# Fitting a minibinder to a bacterial chemoreceptor zinc-binding domain

Let's begin with an arginine. It sits on a helix of our target, a bacterial chemoreceptor zinc-binding domain-containing protein, among other positively charged residues. Our starting design, a 67-residue minibinder, meets it with glutamates and, curiously, an arginine of its own.

Here is the target: MLHSEEIKNTIGAHGIWKQRLRRAIESGNGDFTVDKIKVDHQCDFGKWLHSLSSDEKNSPHWHNIQQLHAKFHIEAARLFELATQGKQQEALDAMLIGGDFARLSGQLTMAMVKWKSTIT

And here is the starting binder: QLTPEELERYRRLYEAALAEFPKNEAAVARPEADGSLEVEFDDGDIAFAYFDEDDEIVIASDGRLFQ

Every structure and outcome we discuss comes from computation, with no assay behind it.

That target arginine is Arg22, and its neighbours include Lys18, Gln19, Arg20 and Arg23. The binder lays its strands across this helix, while its loops reach toward target Ile97 and a second helical stretch around Thr109 and Lys116. At each step, a script mutates the best design so far, and we compare the variant with that design.

## Ser61Leu

We start with Ser61Leu, which ranks far worse. Binder Ser61, on the fourth strand, only grazes target Ile16. Leucine might seem a natural partner for isoleucine, but the variant has no reliable binding pose. There may be too little room for a larger side chain.

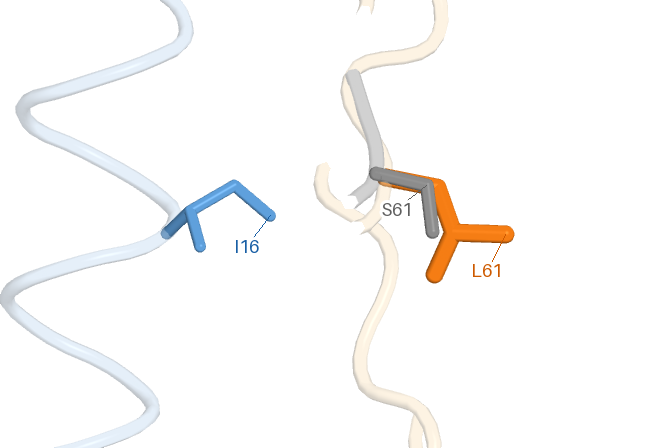
Ser61Leu is overlaid on the earlier pose beside target Ile16, with the old side chain gray, the new one orange and the target's residues blue. The close-ups each come from a single predicted structure, whose polar contacts are dashed; the text follows the consensus of the predictions, so the two can differ.

## Val58Leu

Val58Leu underperforms badly in silico. On the same strand, binder Val58 rests against target Lys8. Leucine stays hydrophobic, but it is longer and lacks the branch near the backbone that suits valine to strands. Either difference could matter, and no dependable pose emerges to tell us which.

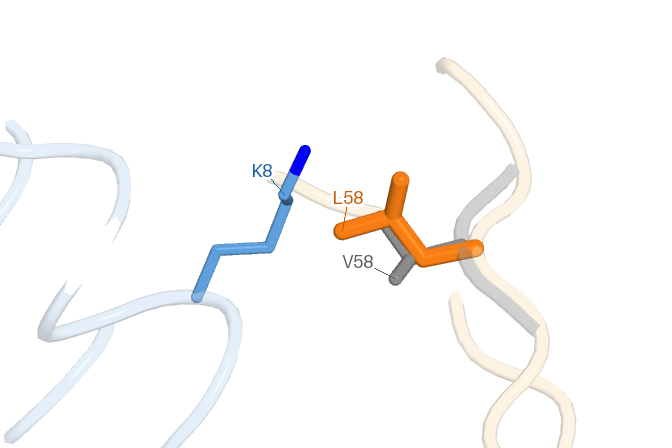
Val58Leu is shown with target Lys8.

## Glu32Lys

With Glu32Lys, we get a much poorer predicted binder. Glu32, on the binder's first strand, forms salt bridges with target Lys18 and Arg22. Reversing its charge probably turns attraction into repulsion, and the variant cannot be placed on the target with confidence.

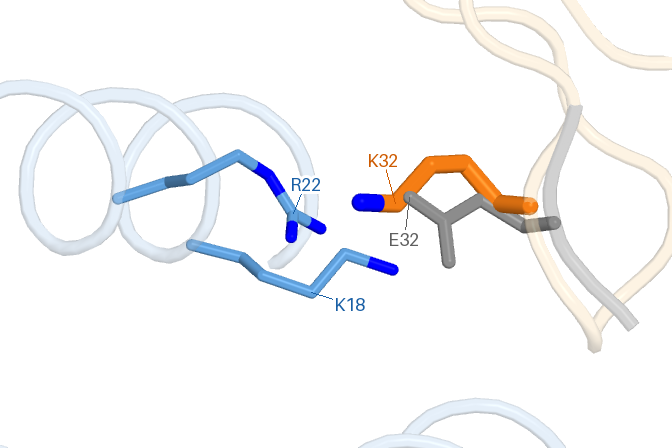
Glu32Lys is overlaid on the earlier pose near target Lys18 and Arg22.

## Asp34Met

Next comes Asp34Met, and it ranks far worse. From a binder loop, Asp34 nestles against target Gly106, Thr109 and Met110, hydrogen bonding to the threonine. Methionine is longer and a weak hydrogen-bond partner, which may explain why the pose becomes uncertain despite the nonpolar surface nearby.

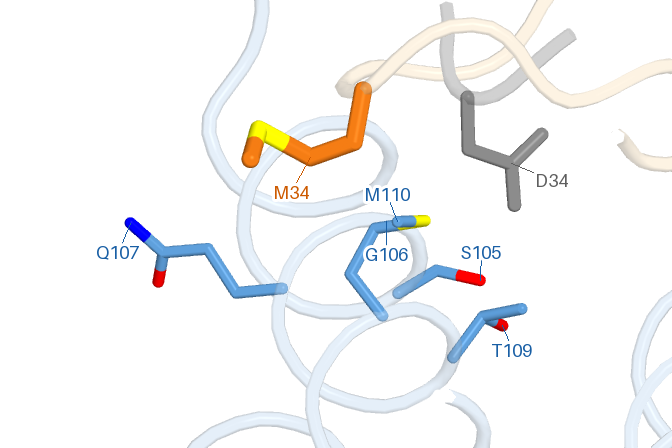
Asp34Met is shown with target Ser105, Gly106, Gln107, Thr109 and Met110.

## Asp62Ser

Asp62Ser underperforms by a wide margin in silico. The binder's loop residue Asp62 makes a salt bridge with target Arg20. Serine keeps the position small and polar but gives up the charge, and no convincing pose remains. The lost charge is one plausible cause.

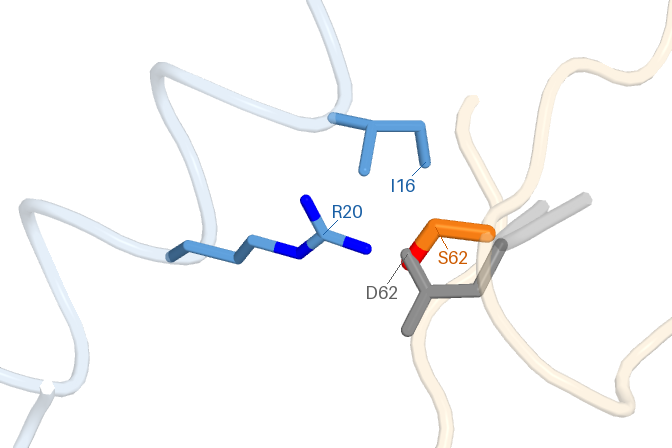
Asp62Ser is overlaid on the earlier pose near target Ile16 and Arg20.

## Leu65Glu

The Leu65Glu variant ranks worse. Leu65, in a loop near the binder's end, lies against target Lys8 and Asn9. You might expect glutamate to pair with that lysine, but we get no trustworthy pose. Perhaps leucine's nonpolar surface is worth more here than a possible salt bridge.

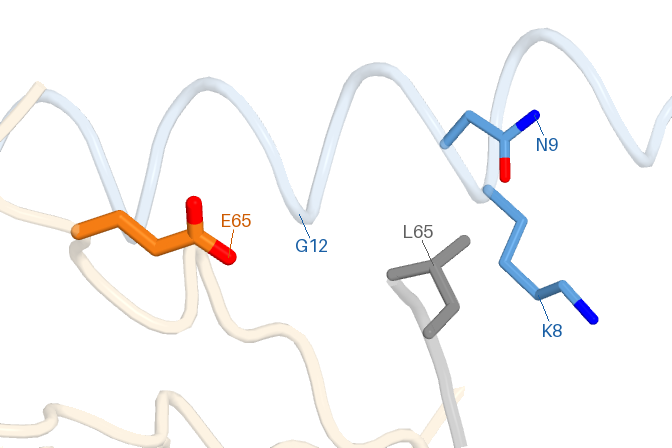
Leu65Glu is overlaid on the earlier pose near target Lys8, Asn9 and Gly12.

## Asp62Phe

Asp62Phe gives a far poorer predicted binder. An aromatic ring can stack against arginine, yet replacing the binder's salt bridge to target Arg20 this way leaves the pose unresolved. Small serine and bulky phenylalanine fare alike, suggesting that aspartate's charge, or its role in shaping the loop, matters.

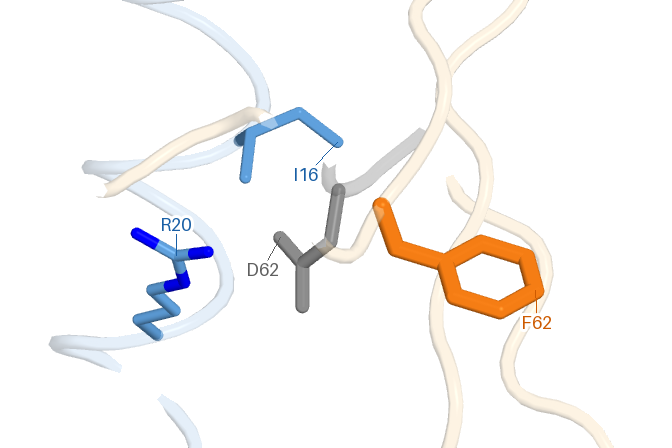
Asp62Phe is overlaid on the earlier pose near target Ile16 and Arg20.

## Gly44Asp

Gly44Asp underperforms in silico. Binder Gly44, on the third strand, makes a backbone hydrogen bond to target Arg23. Aspartate offers a complementary charge, but the variant finds no clear pose. Glycine can adopt backbone angles that strain other residues, and this position may need that freedom.

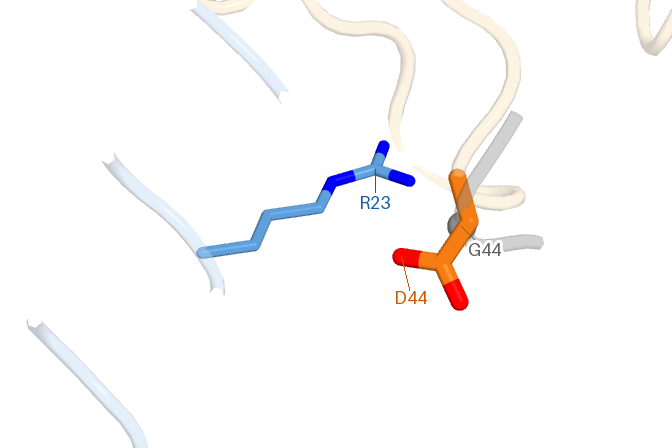
Gly44Asp is shown with target Arg23.

## Glu38Asp

Glu38Asp ranks better and becomes the best design so far. On the binder's second strand, both the old glutamate and the new aspartate lie against target Gln19 and form a salt bridge with Arg22. The unchanged partners leave the gain unexplained, though a shorter side chain may have less flexibility to lose on binding.

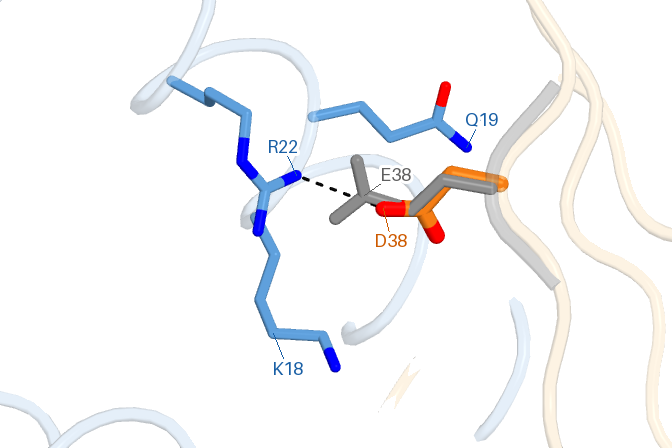
Glu38Asp is shown with target Lys18, Gln19 and Arg22.

## Ser61His

Now carrying Asp38, we try Ser61His, which ranks far worse. Histidine merely brushes target Ile16, as serine does, while binder Glu32 loses its salt bridge to target Arg22. Taken with the leucine result, this suggests that bulk at position 61 disturbs the fit.

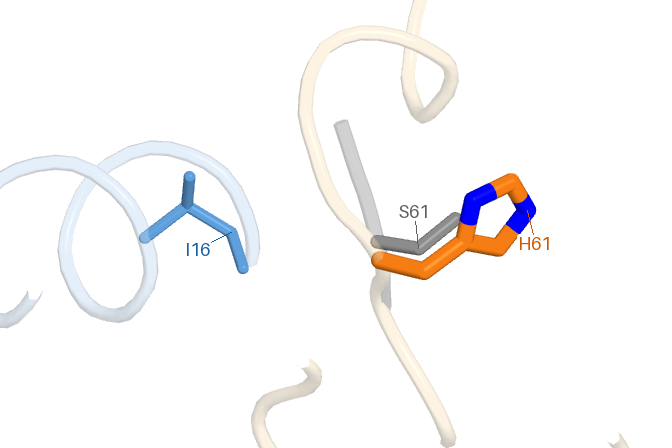
Ser61His is shown with target Ile16.

## Ile46Leu

Ile46Leu is a much poorer predicted binder. Ile46, on the binder's third strand, sits against target Ile16 and Gln19. Leucine has the same atoms with the branch moved outward, yet this variant lacks a reliable pose. We have no new contacts from which to explain the drop.

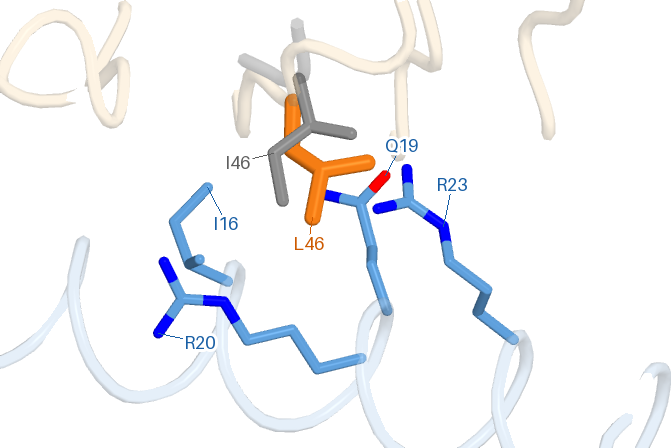
Ile46Leu is shown with target Ile16, Gln19, Arg20 and Arg23.

## Ala33Glu

Ala33Glu outperforms the best design so far in silico, and we keep it. The binder's loop alanine touches target Ile97. Glutamate retains that contact, reaches Ala102 and hydrogen bonds to the backbone of Gly98, so its length and polar tip probably both help. Elsewhere, binder Tyr50 gains contact with target Val113 and loses its hydrogen bond to the Lys8 backbone.

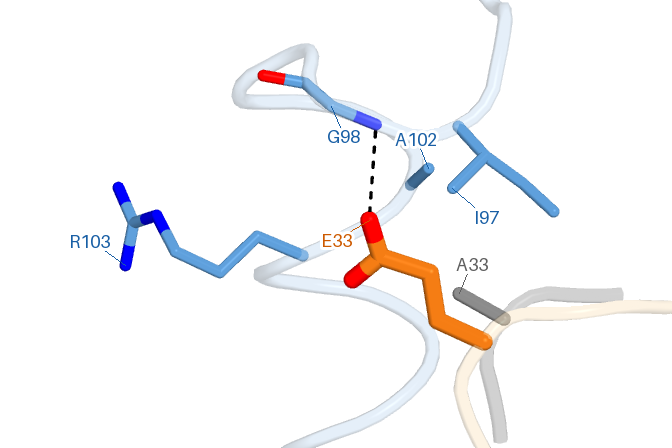
Ala33Glu is shown with target Ile97, Gly98, Ala102 and Arg103.

## Arg30Tyr

Arg30Tyr ranks worse. Binder Arg30, on the first strand, leans against target Arg22, positive beside positive. Tyrosine removes that apparent conflict but makes no lasting contact with the target. Arginines can stack, especially with acidic groups nearby, so the original pairing may be more useful than it looks.

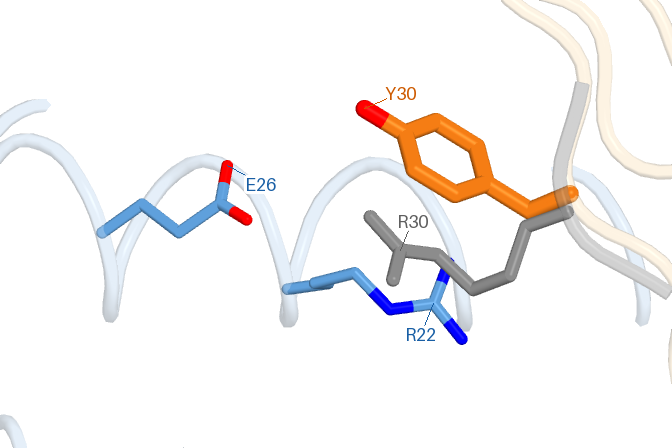
Arg30Tyr is shown with target Arg22 and Glu26.

## Glu20Arg/Arg30Tyr

Together, Glu20Arg/Arg30Tyr underperform heavily in silico. Tyr30 again gives up the contact with target Arg22, although binder Asp62 now touches target Ile16. Position 20, on the binder's first helix, has no persistent target contact in either form. The drop exceeds that of Arg30Tyr alone, so Glu20Arg seems to add an indirect cost, perhaps through overall charge or the fold.

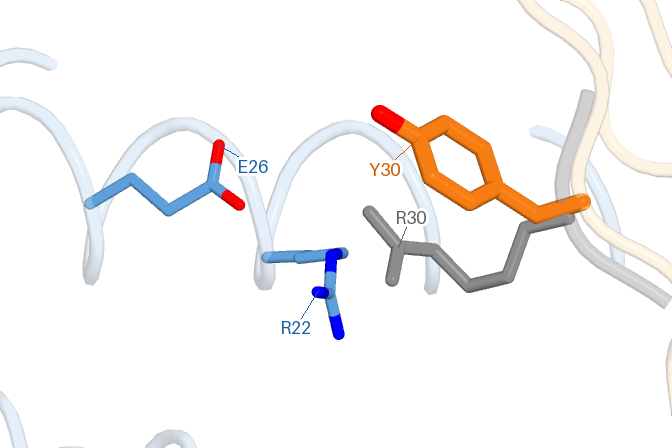
Arg30Tyr, from the paired mutations, is shown with target Arg22 and Glu26.

## Ala17Val/Ile46Leu

Ala17Val/Ile46Leu yields a better predicted binder, and both mutations carry forward. Binder Leu46 keeps isoleucine's contacts with target Ile16 and Gln19 and extends to Arg23, while binder Glu33 loses touch with target Ala102. Neither alanine nor valine at helix position 17 makes steady contact with the target.

Remember that Ile46Leu alone ranks far worse, in a design lacking both Val17 and Glu33. Its effect seems to depend on context. Valine might adjust the binder's internal packing, but we cannot credit either mutation separately.

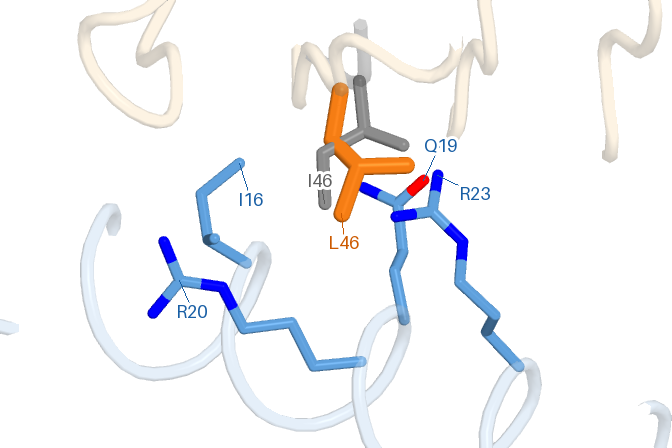
Ile46Leu, from the paired mutations, is shown with target Ile16, Gln19, Arg20 and Arg23.

## Glu40Pro/Val58Asp

The combination Glu40Pro/Val58Asp ranks far worse. Beforehand, binder Glu40 on the second strand forms a salt bridge with target Arg23, and Val58 rests on target Lys8. Afterward, the pose is uncertain. Proline removes both a charge and a backbone hydrogen-bond donor, and aspartate is often a poor strand former, so either could contribute.

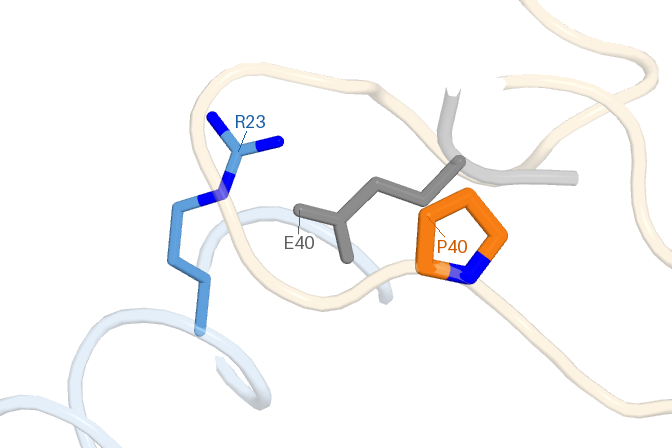
Glu40Pro, from the paired mutations, is overlaid on the earlier pose near target Arg23.

## Phe21Leu/Val58Asp

Phe21Leu/Val58Asp ranks about level, so the best design so far stays. Binder Asp58 lies against target Lys8 as valine does, without forming a salt bridge, and binder Asp62 picks up target Ile16. Loop position 21 makes no regular target contact before or after. Aspartate is thus tolerated at 58 in this company, which shifts suspicion for the previous step toward proline.

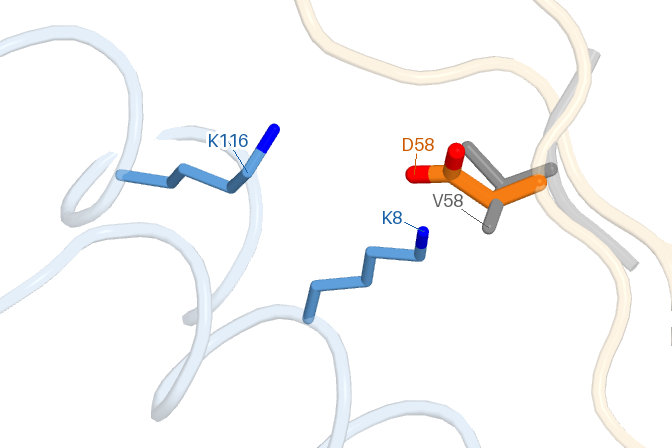
Val58Asp, from the paired mutations, is shown with target Lys8 and Lys116.

## Arg30Tyr

On the design carrying Val17 and Leu46, Arg30Tyr is a poorer predicted binder. Here binder Arg30 both leans on target Arg22 and forms a salt bridge with target Glu26. Tyrosine only skims Arg22 and cannot supply the charge. Again, arginine's contacts appear to outweigh any repulsion.

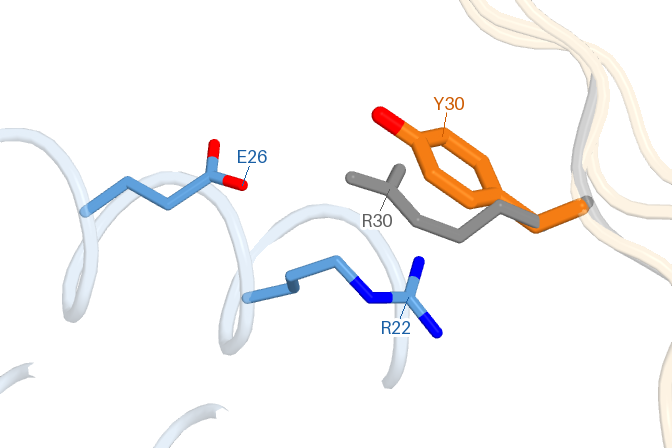
Arg30Tyr is shown with target Arg22 and Glu26.

## Glu40Pro/Asp42Glu

Glu40Pro/Asp42Glu underperforms sharply in silico. Binder Pro40 hardly reaches target Arg23, so the salt bridge goes, although binder Phe41 gains a backbone hydrogen bond to that arginine. Loop position 42 holds no steady target contact with either acid. Proline is common to both pairs that rank far worse with a change at 40, making it the likelier cause, but we never see it alone.

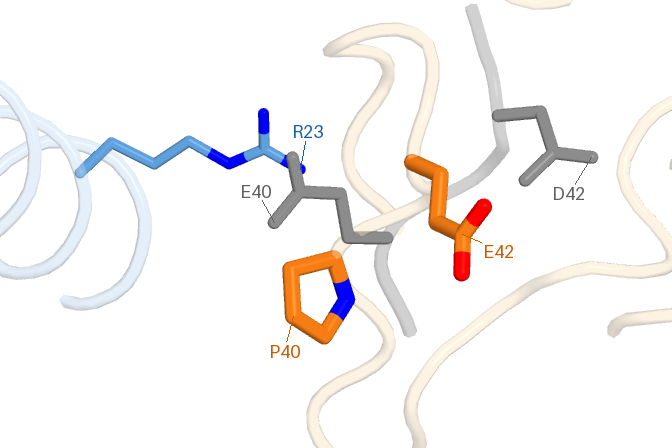
Glu40Pro and Asp42Glu are shown with target Arg23.

## What this target wants from a binder

The best design overall carries Ala17Val/Ala33Glu/Glu38Asp/Ile46Leu. It ranks far better than the start, and its interface is predicted with confidence.

Here is its sequence: QLTPEELERYRRLYEAVLAEFPKNEAAVARPEEDGSLDVEFDDGDLAFAYFDEDDEIVIASDGRLFQ

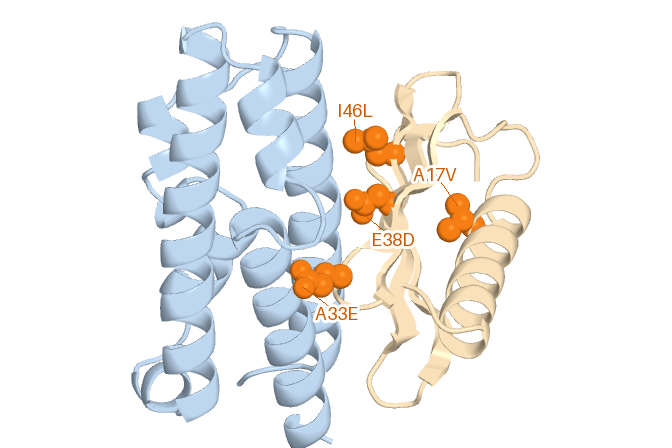
The final complex shows the target in pale blue and the binder in pale orange, with side chains that differ from the start as orange spheres.

So what do the predictions favor? First, acids placed against the target's basic residues. In the final model, binder Glu32 and Asp38 both pair with target Lys18 and Arg22, Glu40 pairs with Arg23, and Glu53 with Lys116. At 38, the shorter acid is preferred. Binder Arg30 is worth keeping too, lying against Arg22 and reaching target Glu26.

Second, they favor polar side chains in the loop at 33 and 34. Binder Glu33 touches target Ile97 and, in the final model, hydrogen bonds to the Arg103 backbone. Asp34 fits against target Gly106 and Met110 and hydrogen bonds to Thr109.

Third, they favor close nonpolar packing along the helix. Binder Leu46, in the company of Val17 and Glu33, covers target Ile16, Gln19 and Arg23. Phe48 and Ala60 lie over target Gly15 and Gly12, Tyr50 meets Ile11 and Val113, and Val58 meets Lys8. The backbones of binder Gly44 and Ala47 add hydrogen bonds to target Arg23 and Gln19.

Finally, the predictions disfavor a positive charge at binder position 32, tyrosine at 30, methionine at 34, leucine at 58, bulk at 61 and probably proline at 40. They also favor leaving Gly44, Asp62 and Leu65 alone, even though the last two are not among the final contacts. A nearby target lysine or arginine is not enough reason to add an acid: the side chain must also suit the space and the backbone that carries it.